Scientist: The target is a peptidyl-prolyl cis-trans isomerase from Gammaproteobacteria.

Target sequence: MKQRYSSMPMYYKFDYAIRNESDEIVDSSAGGEVLSFVEGDGSMIAGLEKAFVGREVGDEFSVTVGPEEAYGWPQRQLIKTISRDMIQTDAEEIKVNMIFQIGSGTDSQVVKVVSVEKDGITVDGNHPLAGIALNFDIQVLEVRQVESDLI

Starting minibinder: MIGFVIYEIREQPRLRKKYRVKIEVFDDGSIEATFREKKTGREYRLYLPPGRSMLALQQAIIKFFNKIEREQ

In silico complex, binder last:
């Protein structure tokens, strides 16, 4: 392997705010607990994780994470029209924005109703944040190397 | 926020094969998810307190699954 860093991952602790393209805060650590992660632990969006490479305590930075490195782009094949028989519900009427699980076994998925027509129901199986660019403001609070548990 | 959490819990790829999931949402906004392993009936519980940010909730869900998968 031609990687120049060792196999020892970095640990980061940080405060953050996320804004949409209208500059509105949609998520933040304010008033709650700050976040932390270890490089490679899979708990952070890839586009955010890589923005921490080389950062030091006290750094303040902004990064825009596009959908490709956040929750992905919407996929048209996850928007489809299905028959009412595929939806199991006690509700008398299926309405836009209702959430259902359709299918069975390993092929089941969670979908949101987009429209209701005479001959079927159009549903969307995409992640709720698919297609959204996330504008992060970050304050780095702690950085340290950690040893892997691999032995 | 609750829709986001339900989506994140139910769409974990590793879950669909191995676990049945029950999700309870309480009046204070806390969430408890119970994961019952189909093969053994063994249960694992994830509690998400109210007032947490979206990224904190997402992280808690992911770390929980990593933990229970390591224990098998």
């Amino acid at each position: 392997m031609k990687q120049r860093y060792s196999s020892m991952p970095m640990y980061y602790k940080f405060d953050y705010a996320i804004r949409n393209e209208s500059d509105e805060i949609v998520d933040s650590s304010a008033g709650g607990e700050v976040l932390s992660f270890v490089e490679g632990d899979g708990s952070m969006i890839a586009g955010l994780e890589k923005a921490f490479v080389g950062r030091e305590v006290g750094d303040e930075f902004s990064v825009t994470v596009g959908p490709e490195e956040a929750y992905g782009w919407p996929q048209r094949q996850l928007i489809k029209t299905i028959s009412r028989d595929m939806i199991q519900t006690d509700a008398e009427e299926i309405k836009v924005n209702m959430i259902f699980q359709i299918g069975s076994g390993t092929d089941s998925q969670v979908v949101k109703v987009v429209s209701v027509e005479k001959d079927g129901i159009t549903v969307d199986g995409n992640h709720p944040l698919a297609g959204i660019a996330l504008n992060f403001d970050i304050q780095v609070l702690e950085v340290r190397q950690v040893e892997s548990d691999l032995i | 926020m609750i829709g986001f959490v339900i989506y994140e819990i139910r769409e974990q790829p590793r879950l669909r094969k191995k676990y049945r999931v029950k999700i309870e949402v309480f009046d204070d906004g806390s969430i408890e998810a119970t994961f019952r392993e189909k093969k053994t009936g063994r249960e694992y519980r994830l509690y998400l307190p109210p007032g947490r940010s979206m990224l904190a909730l997402q992280q808690a869900i992911i770390k929980f699954f990593n933990k229970i998968e390591r224990e098998q």

All structures and binding effects here are computed predictions, with no experimental measurement behind them.

The first variant combines Y7M, E11N and M54W. In the binder's first helix, Tyr7 hydrogen-bonds to the backbone of target Gly125 and His127, and Glu11 to that of Val110. Met54, in its third helix, rests against target Asp27 and Leu129. What happens?

Colleague: The predicted effect is negative, so the starting design remains the incumbent. Trp54 keeps methionine's partners, but Met7 only grazes the target and Asn11 has no lasting contact. Losing the ring at position 7 may be part of the cost.

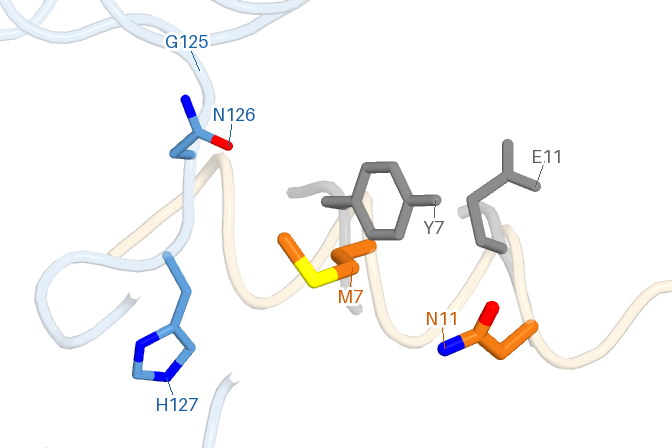
Y7M and E11N are overlaid near target Gly125, Asn126 and His127, with old side chains gray, new ones orange and target residues blue. Dashes in these pictures mark polar contacts in a single prediction; a bond that most other predictions lack is treated as absent in the text.

Scientist: What about R10Q with E11H? Both first-helix residues lie against target Val110, and the arginine hydrogen-bonds to target Gln101.

Colleague: The predicted effect is neutral, and the incumbent stays. Gln10 merely brushes the target and His11 finds no stable partner, suggesting that the original bonds contribute little.

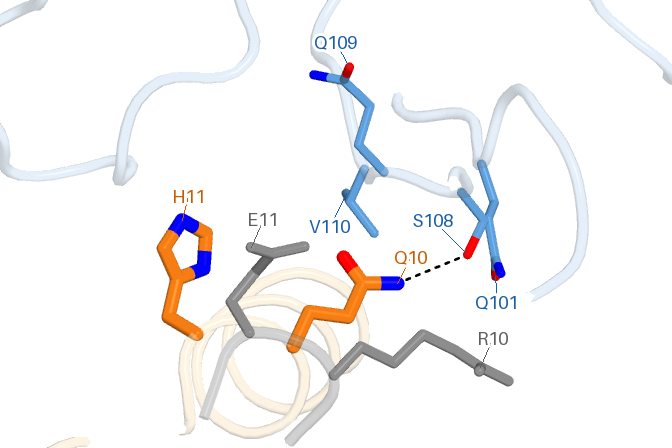
R10Q and E11H are overlaid beside target Gln101, Gln109 and Val110.

Scientist: Suppose R10Q comes with M54K and Q59T. Besides the contacts of Arg10 and Met54, this involves third-helix Gln59, which hydrogen-bonds to target Ser43 and the Ser36 backbone.

Colleague: That has a strongly negative predicted effect. The binder cannot be placed reliably, so its new contacts are unknown. A charge beside the target's hydrophobic Leu129 could be costly, as could a threonine too short for glutamine's bonds.

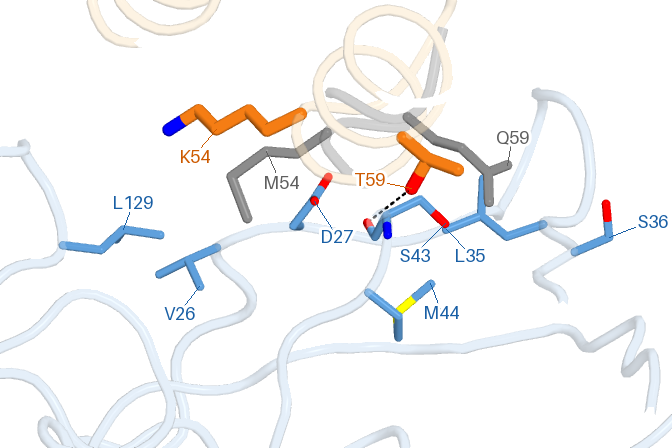
Q59T and M54K appear with target Asp27, Ser36, Ser43 and Leu129.

Scientist: And Y7D with K63N? Tyr7 lies along the target loop from Gly125 to Pro128, while third-helix Lys63 leans on target Ser43.

Colleague: The prediction is negative. The binder shifts, leaving Asp7 skimming target Ser108 to Val110 and Asn63 hardly reaching Ser43. A small, charged side chain probably cannot replace a ring against that loop.

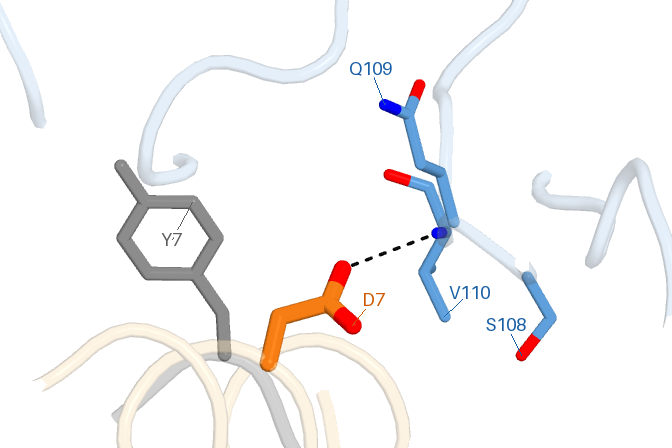
Y7D is overlaid near target Ser108, Gln109 and Val110.

Scientist: How do R10L, T34V and M54I fare? Arg10 bonds to target Gln101, Met54 meets target Asp27 and Leu129, and Thr34, in the binder's second strand, has no regular partner.

Colleague: Together their predicted effect is negative. Ile54 retains those contacts, while Leu10 and Val34 make no stable ones. The binder moves and Tyr7 loses much of its hold on the target loop, which may explain the decline.

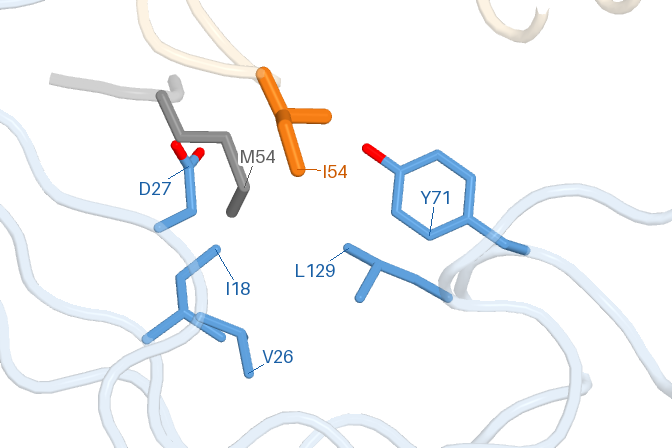
M54I is shown among target Ile18, Asp27, Tyr71 and Leu129.

Scientist: Take F4Y, E8L and E11N, all in the first helix. Phe4 sits against target His127 and Leu129, Glu8 hydrogen-bonds to that histidine, and Glu11 to the target's Val110 backbone.

Colleague: This comes out negative in the predictions. Tyr4 gains a hydrogen bond to target Tyr71, but both glutamate bonds disappear, and Tyr7 loses its bond to target Gly125 and its packing against Pro128. The losses seem to outweigh the gain.

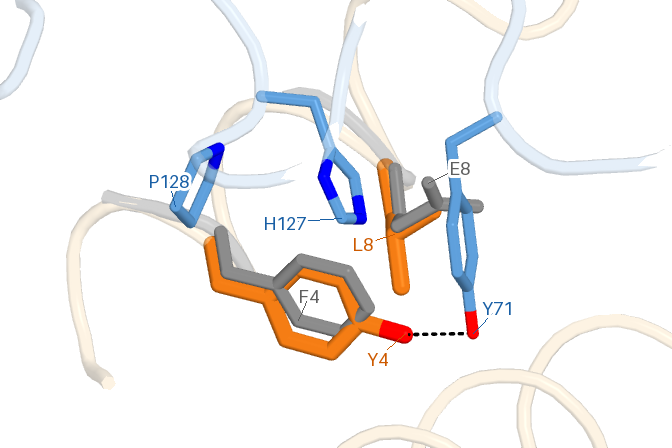
F4Y and E8L are overlaid beside target Tyr71, His127 and Pro128.

Scientist: What of F4S, E11H and L55V? Phe4 and Glu11 have the contacts just described, and third-helix Leu55 nestles among target Tyr16, Ile18 and Leu35.

Colleague: The predicted effect is strongly negative, with no dependable binding arrangement to inspect. Shrinking both Phe4 and Leu55 plausibly removes hydrophobic support from two helices at once.

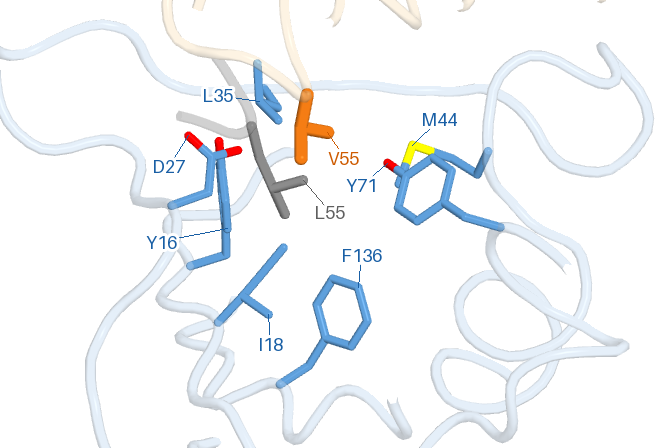
L55V appears among target Tyr16, Ile18, Leu35 and Met44.

Scientist: Consider G3D, Y7F and E11Q in the first helix. Gly3 has no lasting contact, while Tyr7 and Glu11 both hydrogen-bond to the target backbone.

Colleague: Here the predicted effect is positive, and this variant becomes the incumbent. Asp3 touches target Ile99 and forms a salt bridge with Lys112. Phe7 fits against target Val110, Val111 and Gly125 through Pro128, while Gln11 grazes His127. The ring apparently matters more than its hydroxyl, though no substitution can take sole credit.

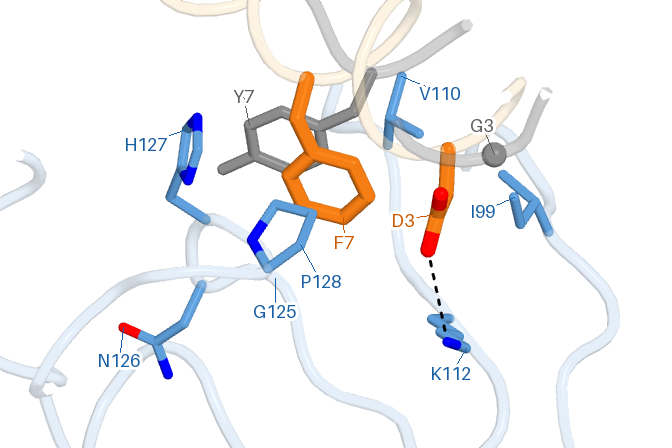
Y7F and G3D are shown with target Ile99, Val110, Lys112 and His127.

Scientist: From there, what do D3Q, F7I and Q58N do? Asp3 and Phe7 hold those new contacts, and third-helix Gln58 both touches and hydrogen-bonds to target Tyr71.

Colleague: Their predicted effect is negative. Gln3 keeps target Ile99 but loses the salt bridge, Ile7 covers only target Val110 and His127, and Asn58 scarcely reaches Tyr71. Reduced reach at positions 7 and 58 is a likely contributor.

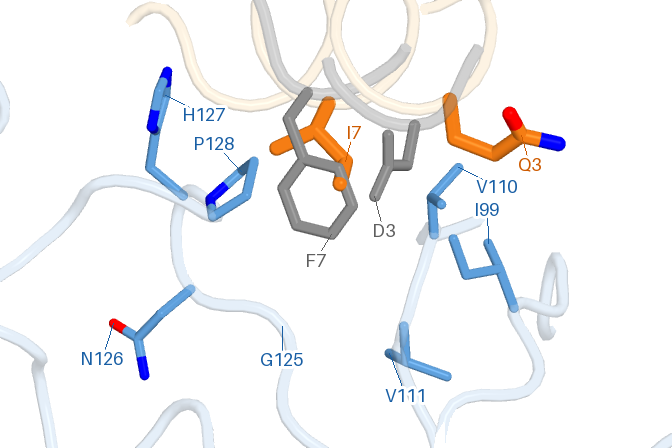
F7I and D3Q appear beside target Ile99, Val110 and His127.

Scientist: And I6R with E37S? First-helix Ile6 just brushes target Ile99, and Glu37, in the second strand, has no steady partner.

Colleague: A negative effect is predicted, so neither is kept. Neither new residue consistently touches the target, and the contacts do not explain the result.

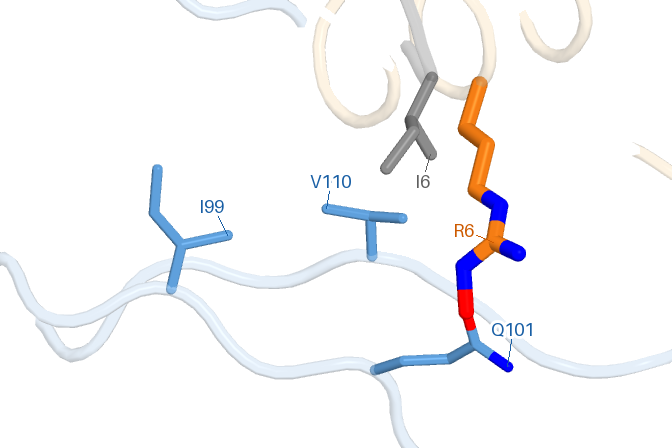
I6R is shown near target Ile99, Gln101 and Val110.

Scientist: What if I6R accompanies E8F and S53G? Ile6 still skims target Ile99, Glu8 hydrogen-bonds to target His127, and Ser53, in a binder loop, to target Tyr16.

Colleague: The predicted effect is positive, and all three enter the incumbent. Their contacts with the target are light: Arg6 with Val110, Phe8 with Tyr71 and His127, Gly53 with Asp27. Elsewhere, binder Met1 reaches target Asp27, and Phe4 gains a backbone hydrogen bond to target His127 and packing against Pro128, though it leaves Tyr71 and Asp3 loses its salt bridge. The benefit may come indirectly, from how the binder settles.

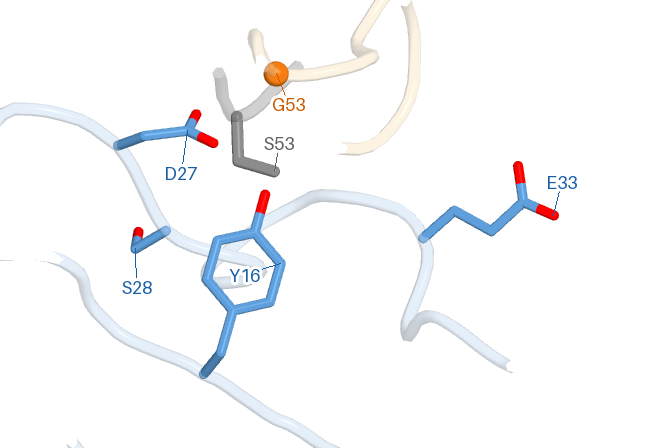
S53G appears with target Tyr16, Asp27, Ser28 and Glu33.

Scientist: How about R10Q and Q11H on this incumbent? Arg10 now lies against target Gln109, while Gln11 touches target His127 and bonds to the Tyr71 backbone.

Colleague: The pair has a positive predicted effect and is carried forward. Gln10 hydrogen-bonds to the backbone of target Val110 and Gly125, and His11 to that of Gly125 and His127. These same residues are neutral in the starting design, where Tyr7 bonds to Gly125 and His127. Removing its hydroxyl may free those sites, although other substitutions also separate the two backgrounds.

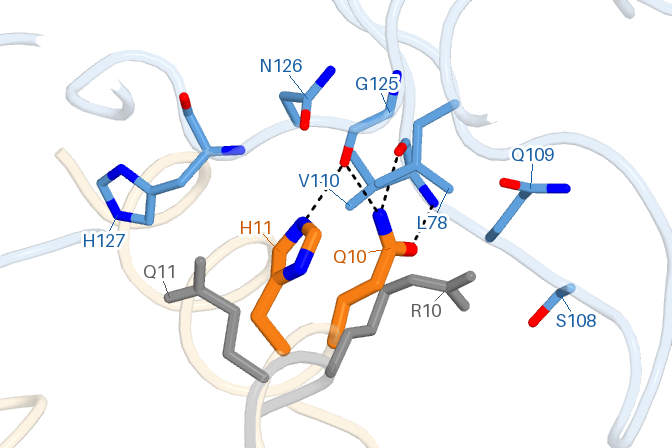
R10Q and Q11H are shown with target Gln109, Val110, Gly125 and His127.

Scientist: What follows from K17E, V25E and Q58D? Binder Lys17, in the second helix, and Val25, in the first strand, lack stable target contacts. Gln58 bonds to target Tyr71.

Colleague: Predicted binding is essentially unchanged, and the incumbent stands. Neither glutamate engages the target. Asp58 keeps the hydrogen bond, although it and Phe8 no longer pack against Tyr71, so preserving that bond may be enough.

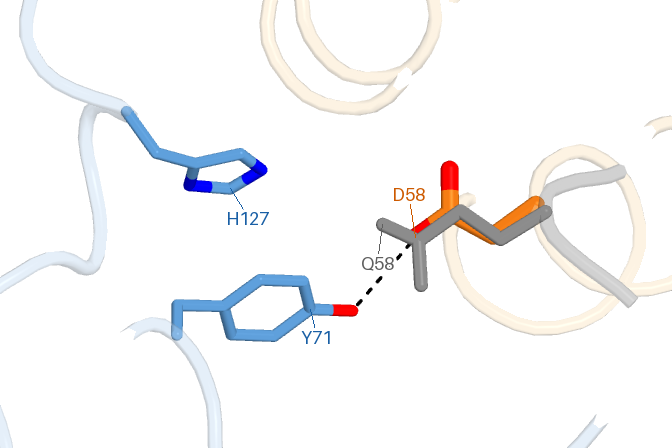
Q58D appears beside target Tyr71 and His127.

Scientist: And F8V with Q58R? Both Phe8 and Gln58 rest against target Tyr71.

Colleague: The predicted effect is large and negative. Val8 only grazes target His127, Arg58 touches Tyr71 without a hydrogen bond, and Phe4 loses its bond to His127 and its contact with target Leu129. Disturbing both partners of Tyr71 probably unsettles the neighboring interface.

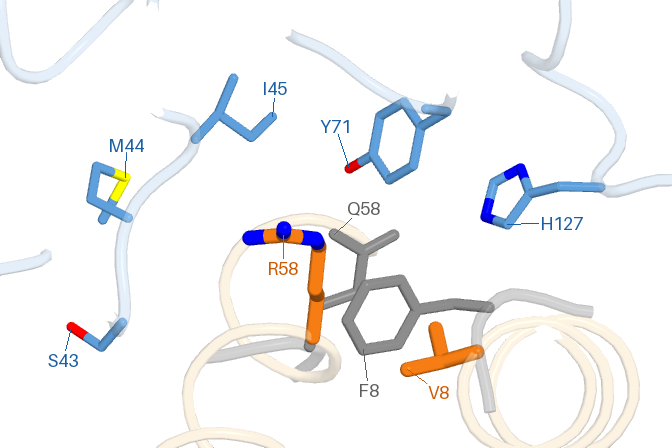
Q58R and F8V are shown with target Met44, Tyr71 and His127.

Scientist: Suppose the substitutions are D3I, Q10I and M54F. Asp3 touches target Ile99, Gln10 bonds to the target backbone, and Met54 meets target Asp27, Tyr71 and Leu129.

Colleague: The prediction for that set is negative. Ile3 keeps its partner and Phe54 adds target Ile18 and Val26, but Ile10 cannot make glutamine's hydrogen bonds, and Phe8 slips off Tyr71. Extra hydrophobic contact apparently fails to compensate.

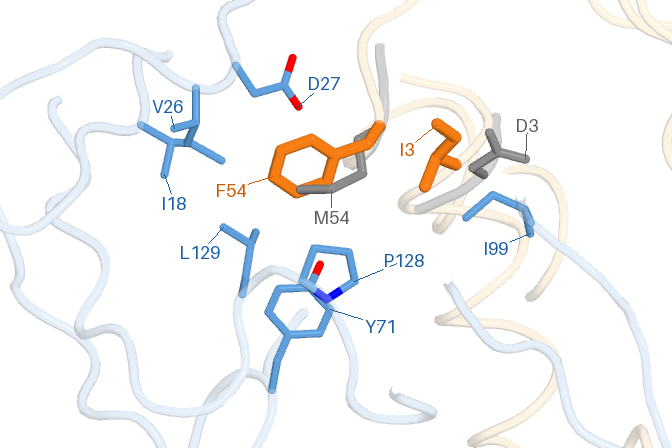
M54F and D3I appear with target Ile18, Val26, Tyr71 and Ile99.

Scientist: What about R20I, L55M and Q59M? First-strand Arg20 touches target Thr106, Leu55 sits among target Tyr16, Leu35, Met44 and Ile45, and Gln59 bonds to target Ser36 and Ser43.

Colleague: The predicted effect is neutral, leaving the incumbent in place. Ile20 keeps its partner, Met55 exchanges target Ile45 for Leu48 and Phe136, and Met59 lies against target Leu35, Ser43 and Met44. New packing may offset the lost hydrogen bonds.

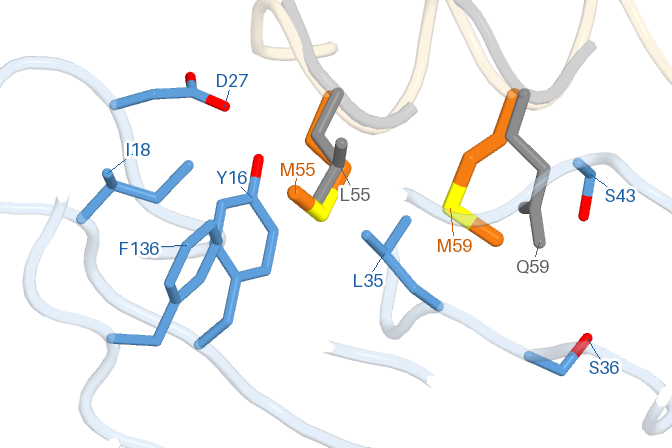
L55M and Q59M are shown among target Tyr16, Leu35, Ser43 and Phe136.

Scientist: Which design comes out best overall?

Colleague: The incumbent carrying G3D, I6R, Y7F, E8F, R10Q, E11H and S53G. Relative to the start, the predicted effect is strongly positive, and the interface is modeled with confidence.

Final sequence: MIDFVRFFIQHQPRLRKKYRVKIEVFDDGSIEATFREKKTGREYRLYLPPGRGMLALQQAIIKFFNKIEREQ

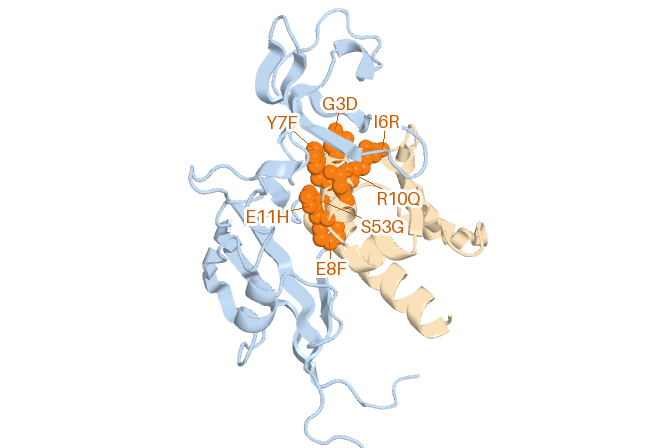
The whole final complex shows the target in pale blue, the binder in pale orange and side chains that differ from the start as orange spheres.

Scientist: So what does this target want from a binder?

Colleague: The predictions favor an interface carried by two helices. On the first, they favor phenylalanine at positions 4 and 7 against the target loop around His127, with Phe8 beside target Tyr71. With Phe7 present, polar Gln10 and His11 can bond to the target's backbone.

On the third helix, they favor methionine at 54, a hydrophobic leucine or methionine at 55, and a hydrogen-bond partner for target Tyr71 at 58. Position 59 appears to accept either glutamine's bonds or methionine's packing.

Because the substitutions come in groups, the cautions are inferences too: avoid losing the ring at 7, shrinking 4 and 55 together, replacing Met54, or giving up the hydrogen bond at 58.